The target is a DUF7344 domain-containing protein from Natrialbaceae.

Target sequence: MVNTYSRTGSYPIVEDGSGSTFDRLFTVLADQRRRYVLYYLQMTPRDVVQYDQLVTKVAEWETESDTPPTEDHLEEIELALQHHHLPRLEDYGMIDYDPRTKTIRYCDDISKQEWLEQAKTEEIGHNELQG

Starting nanobody, numbered sequentially along the chain: QVQLQESGGGLVQPGGSLRLSCAASGLISSFYLMSWYRQAPGKERELVATTMSAISGTQYADSVKGRFTISRDNAKNTVSLQMNSLKPEDTAVYYCNLKEVYEDVIYSYWGQGTQVTVSS

All structures and binding effects described here were computed, and none has been checked by experiment.

The first step was Leu33Met in CDR1, where the leucine lay against the target's Phe22 and Phe26. The variant ranked level with the starting design, which remained the incumbent. The binder settled a little differently, with methionine keeping only Phe26, so a flexible hydrophobic side chain seemed an adequate substitute.

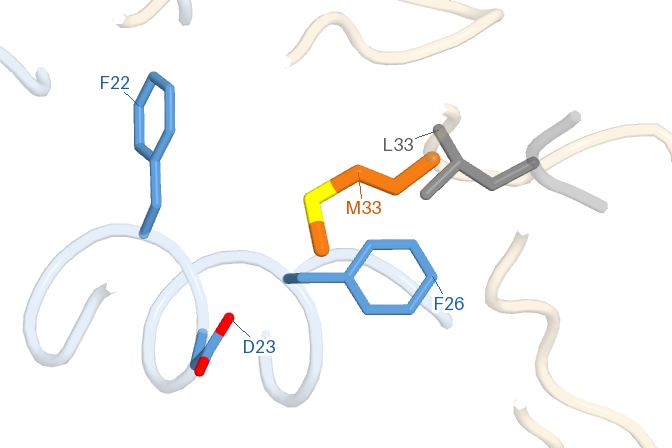
Leu33Met near target Phe22, Asp23 and Phe26, with the old side chain gray, the new one orange and target residues blue. Only one of the repeated predictions is pictured each time, with dashes for its possible hydrogen bonds; some don't hold up in repeat predictions, and the text doesn't count them.

Ile106Ser shortened a CDR3 side chain that rested on target Asp23 and Phe26. Computed binding hardly moved. Serine only grazed target Phe26 and Thr27, and binder Met52 lost Phe26 as the complex rearranged. The isoleucine's bulk was apparently dispensable.

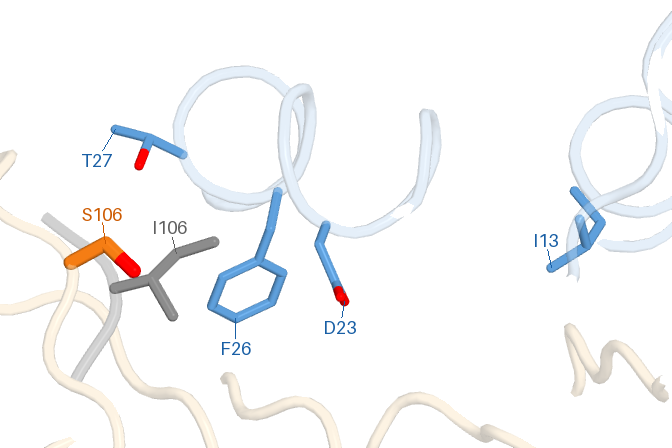
Ile106Ser with target Ile13, Asp23, Phe26 and Thr27.

Gly57Ile added a side chain in CDR2, where glycine just brushed target Trp115 and Gln118. The calculation showed no real preference. Isoleucine reached Trp115, but the binder moved, its Met52 left that tryptophan and its Asp104 lost a salt bridge to target Arg34. Gains and losses may have canceled.

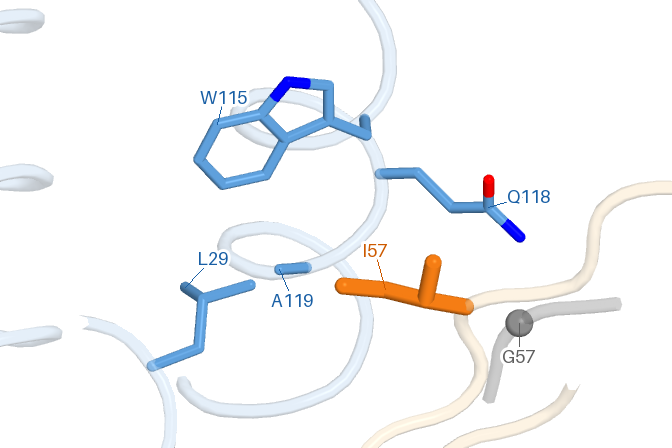
Gly57Ile with target Leu29, Trp115, Gln118 and Ala119.

Next came Ser108Phe, at a CDR3 position with no lasting target contact. It ranked about the same. In an altered pose, phenylalanine lay along target Thr8 through Tyr11 and made a main-chain hydrogen bond with Gly9, while binder Asp104 and Ile106 paired with the backbone of target Ile13 and Tyr11. The salt bridge to target Arg34 disappeared, perhaps offsetting this new hold on the N-terminal stretch.

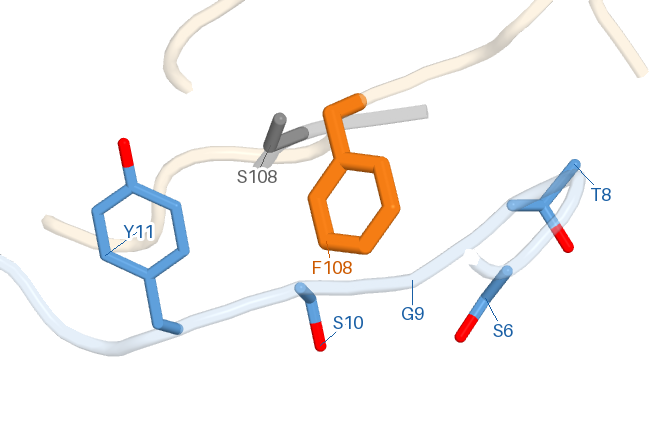
Ser108Phe with target Ser6, Thr8, Gly9, Ser10 and Tyr11.

In Gln59Trp/Ser108Thr/Tyr109Asn, only the original glutamine had a steady partner, target Phe22. Computed binding was essentially unchanged. The binder repositioned, with its new tryptophan spanning target Phe22 and Trp115, while the threonine and asparagine skimmed the N-terminal stretch. The extra aromatic contact brought no evident benefit in this combination.

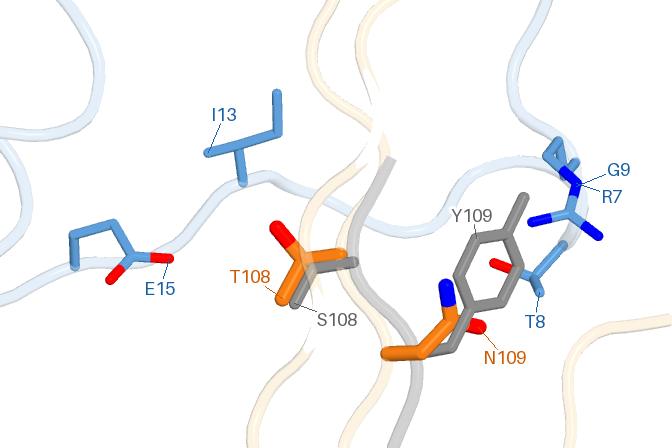
Ser108Thr/Tyr109Asn with target Arg7, Thr8, Gly9, Ile13 and Glu15.

Ala54Trp/Gly57Leu/Asp104Glu changed both CDR2 and CDR3. On the target, the alanine had grazed Glu122, the glycine had grazed Trp115 and Gln118, and the aspartate had formed salt bridges with Arg34 and Arg88 and a hydrogen bond with His84. This variant ranked higher and became the incumbent. Tryptophan now leaned on target Arg35, leucine met Trp115, and glutamate preserved both salt bridges, although the rearrangement cost binder Met52 and Gln59 some aromatic contacts. Filling space around CDR2 while retaining the negative charge plausibly helped, but no single mutation could be credited.

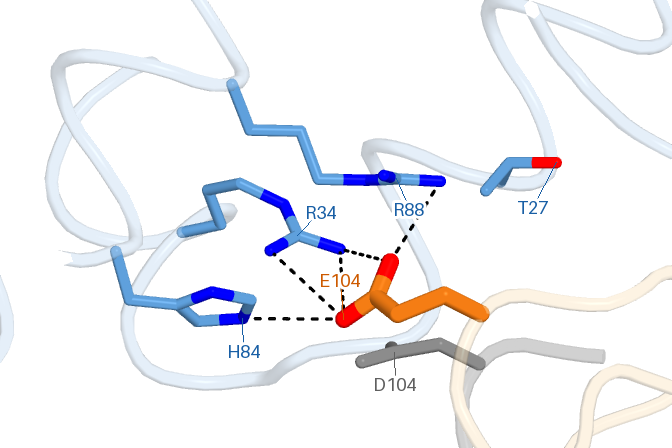
Asp104Glu with target Thr27, Arg34, His84 and Arg88.

On that background came Phe31Leu/Leu57Thr/Ile106Ser. The phenylalanine covered target Phe26, Leu29 and Ala30, and the leucine touched Trp115. The isoleucine contacted target Val2, Thr4, Asp23 and Phe26, and paired with the backbone of Asn3 and Tyr5. The ranking held steady, so nothing was carried forward. Binder Leu31 made only faint contacts, but Thr57 still reached target Trp115 and Ser106 kept the backbone bond to Tyr5. Binder Trp54 also picked up target Phe26, possibly compensating for the smaller side chains.

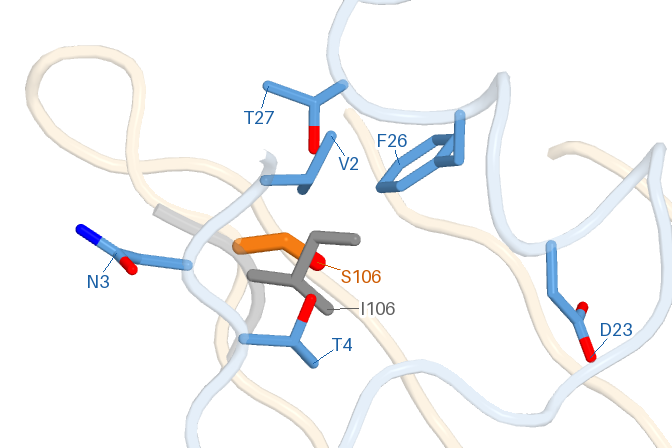
Ile106Ser with target Val2, Asn3, Thr4, Asp23, Phe26 and Thr27.

Phe31Trp/Leu57Val/Ile106Asn replaced the same residues, with the same original partners. Computed binding fell sharply, and the binder could not be placed reliably. Tryptophan may have been too bulky for the patch around target Ala30, but without dependable contacts the mutations could not be disentangled.

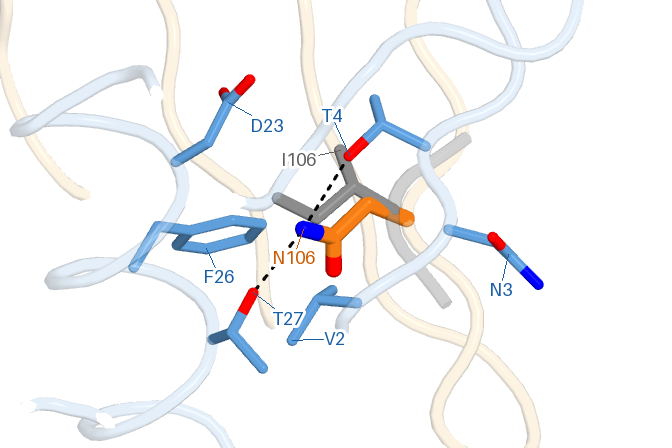
Ile106Asn with target Val2, Asn3, Thr4, Asp23, Phe26 and Thr27.

Phe31Tyr added a hydroxyl to the ring covering target Phe26, Leu29 and Ala30. It tied with the incumbent, which stayed. Tyrosine moved to target Arg35, and as the binder adjusted, its Met52 took up Phe26 and Leu29 and its Thr50 met Phe22. Some contacts elsewhere lapsed, suggesting a roughly even trade.

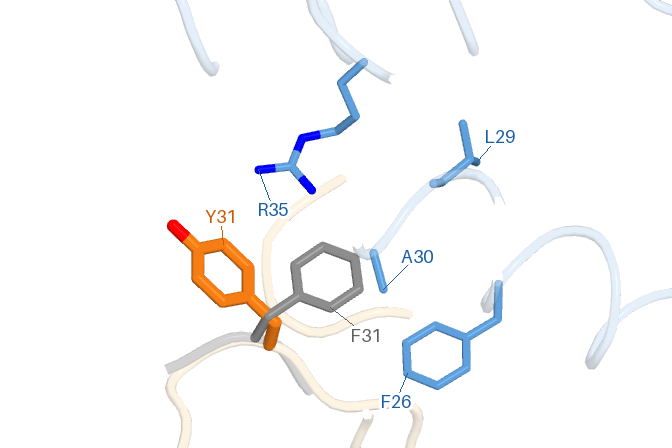
Phe31Tyr with target Phe26, Leu29, Ala30 and Arg35.

Phe31Gln/Ser56Leu/Tyr107Asn replaced that ring, a serine whose backbone hydrogen-bonded to target Gln118, and a tyrosine that brushed target Tyr5. The calculation disfavored it. Glutamine and leucine made only glancing contacts, the Gln118 bond was gone, and asparagine found no steady partner. The surrounding contacts rearranged just as with Phe31Tyr, so the loss probably arose at the mutated positions, though which one remained unclear.

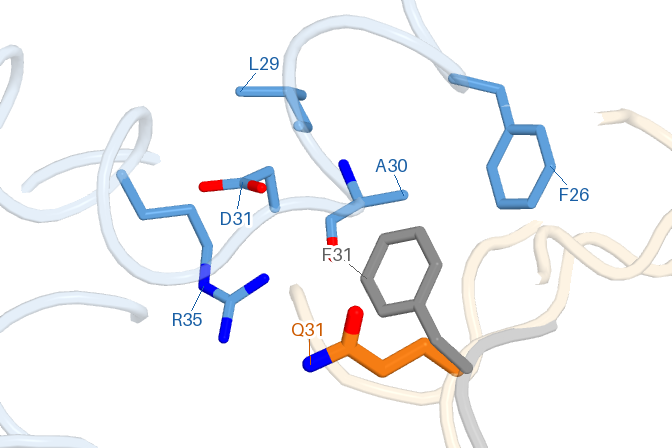
Phe31Gln with target Phe26, Leu29, Ala30, Asp31 and Arg35.

Ser56Phe changed only the residue whose backbone bonded to target Gln118. Computed binding went up, and this became the incumbent. Phenylalanine kept the hydrogen bond and also rested against Gln118. In the adjusted complex, binder Thr50 gained target Phe22 and binder Met52 gained Leu25 and Phe26, while binder Ile55 and Ile106 gave up some contacts. The gain probably reflected added packing, locally and across CDR2, with the backbone bond intact.

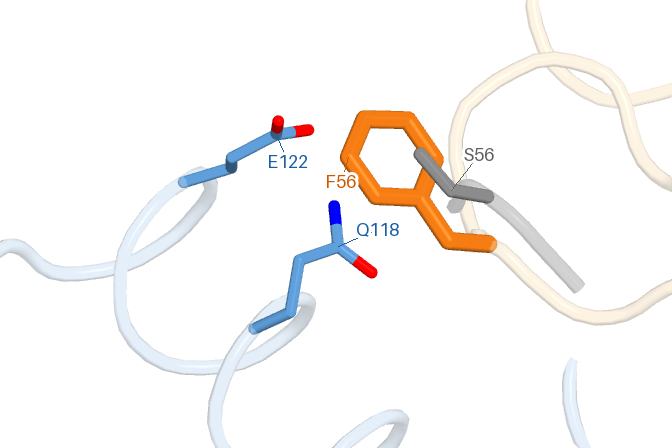
Ser56Phe with target Gln118 and Glu122, the old binder superimposed on the new pose.

Phe31Ile/Ile55Ala/Ser108Arg followed. The phenylalanine still covered its hydrophobic patch, and the isoleucine sat against target Leu29, Trp115 and Ala119. The serine now hydrogen-bonded to target Glu15 and paired with the backbone of Ile13. This variant ranked far lower and yielded no trustworthy arrangement. Trimming two hydrophobic side chains that shared target Leu29 could have undermined the interface, although the arginine might also have contributed.

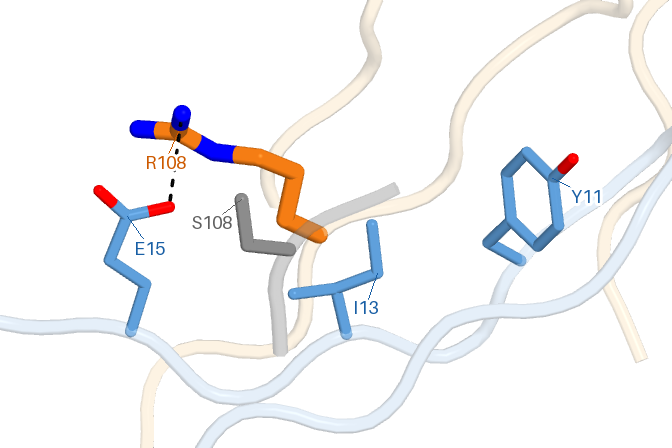
Ser108Arg with target Tyr11, Ile13 and Glu15.

Lys99Pro replaced a CDR3 lysine that formed a salt bridge with target Asp23. Computed binding went down. Proline touched target Phe26, but the binder slid, its Met52 and Ile55 left Leu29, and its Trp54 lost a backbone bond to Gln118. Removing the charge pair was a likely cause, and proline's restricted backbone may have added to it.

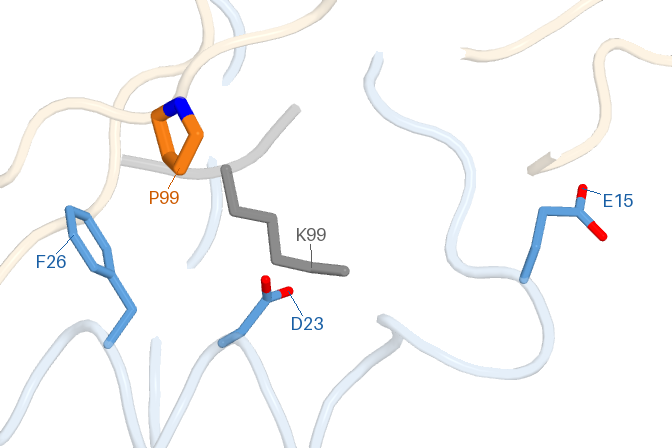
Lys99Pro with target Glu15, Asp23 and Phe26.

Tyr107Gly removed a side chain that only skimmed target Pro12, Ile13 and Val14. The calculation strongly disfavored it, and no reliable binding geometry emerged. Such light contacts could not explain the drop. The tyrosine may have supported CDR3's shape, which glycine would loosen, a reading consistent with the earlier loss in the variant containing Tyr107Asn.

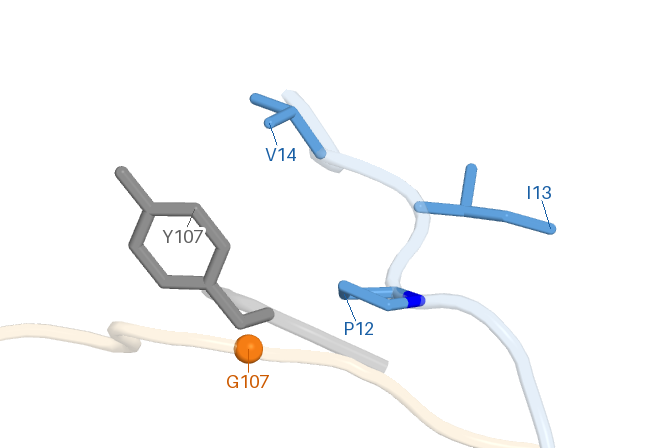
Tyr107Gly with target Pro12, Ile13 and Val14, the variant superimposed on the earlier design's pose.

Phe31Trp/Thr50Asn/Glu104Tyr altered the ring over target Phe26, Leu29 and Ala30, a threonine touching Phe22, and the glutamate bound to Arg34, Arg88 and His84 near the like-charged Asp31. It ranked much lower. In a displaced pose, tryptophan contacted target Leu29 and Arg35, asparagine retained Phe22, and tyrosine kept only His84. Losing the salt bridges was a plausible cause, but Phe31Trp had appeared in another steep decline and could have shared the blame.

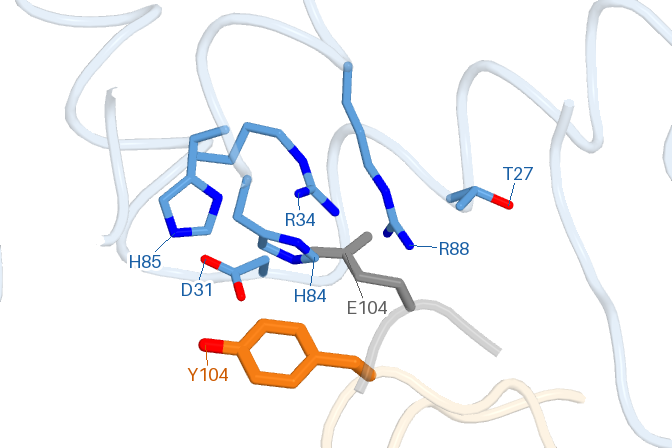
Glu104Tyr with target Thr27, Asp31, Arg34, His84, His85 and Arg88.

Ile106Gln replaced a residue that by now only brushed target Ile13 through Glu15, Asp23 and Thr27. The calculation favored it, making it the incumbent. Glutamine hydrogen-bonded to target Thr27 and the backbone of Asp23 while lying against Phe26, which binder Lys99 now also touched. Its length probably let the amide reach polar partners while the stem covered the ring. Polarity alone seemed insufficient, since on earlier backgrounds the shorter serine was neutral and asparagine belonged to a much lower-ranked variant.

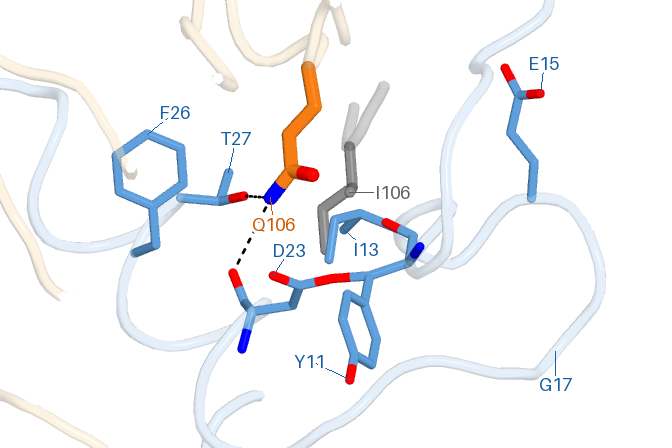
Ile106Gln with target Tyr11, Ile13, Glu15, Gly17, Asp23, Phe26 and Thr27.

Ser29Val changed a CDR1 residue with no persistent target contact. Computed binding dropped steeply, and the complex could not be modeled with confidence, so the incumbent stayed. Interface contacts offered no explanation, though a branched side chain might have distorted the loop that presents binder Phe31.

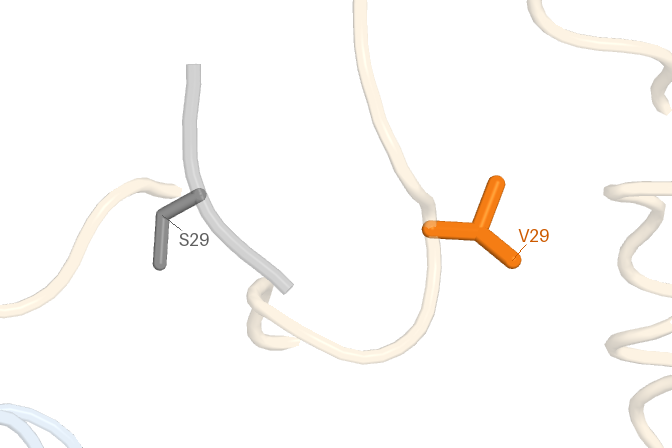
Ser29Val superimposed on the earlier design's pose, with no target residue near enough to show.

The best design overall was Ala54Trp/Ser56Phe/Gly57Leu/Asp104Glu/Ile106Gln. It ranked far above the start, although its predicted interface was only moderately confident.

Final sequence: QVQLQESGGGLVQPGGSLRLSCAASGLISSFYLMSWYRQAPGKERELVATTMSWIFLTQYADSVKGRFTISRDNAKNTVSLQMNSLKPEDTAVYYCNLKEVYEEVQYSYWGQGTQVTVSS

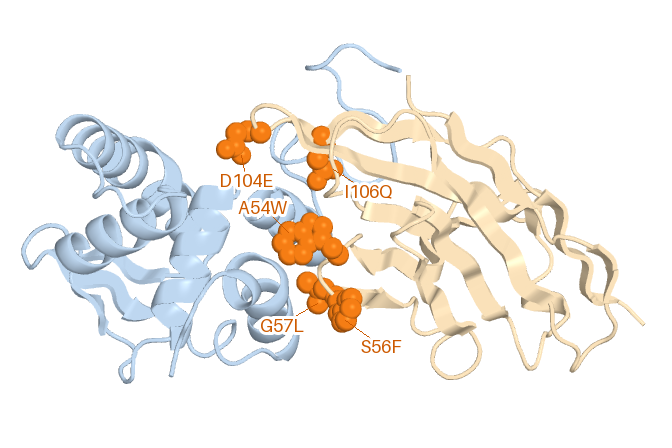
The whole final complex, with the target pale blue, the binder pale orange and side chains differing from the start as orange spheres.

The predictions favored hydrophobic cover over the target's helical face at Phe22, Leu25, Phe26, Leu29 and Ala30, extending to Trp115 and Ala119. Binder Phe31, Leu33, Met52, Ile55, Leu57 and Val101 supplied most of it. At the edge, they favored large aromatics, with binder Phe56 against target Gln118 and, as part of a combined change, Trp54 among target Arg35, Ala119, Glu122 and Glu123. Both made backbone bonds to Gln118.

The preferred polar partners were an acid at binder position 104 for target Arg34 and Arg88, a lysine at 99 for target Asp23, and a glutamine at 106 for target Thr27 and the Asp23 backbone. Extra contacts with the target's N-terminal stretch varied between models and brought no clear gain.

The predictions argued against Lys99Pro, Tyr107Gly and Ser29Val, each unfavorable alone, even though the last two replaced residues that hardly met the target. Evidence against removing the acid at binder position 104, shrinking Ile55, or putting tryptophan, glutamine or isoleucine at 31 came only from combined mutations and was less certain.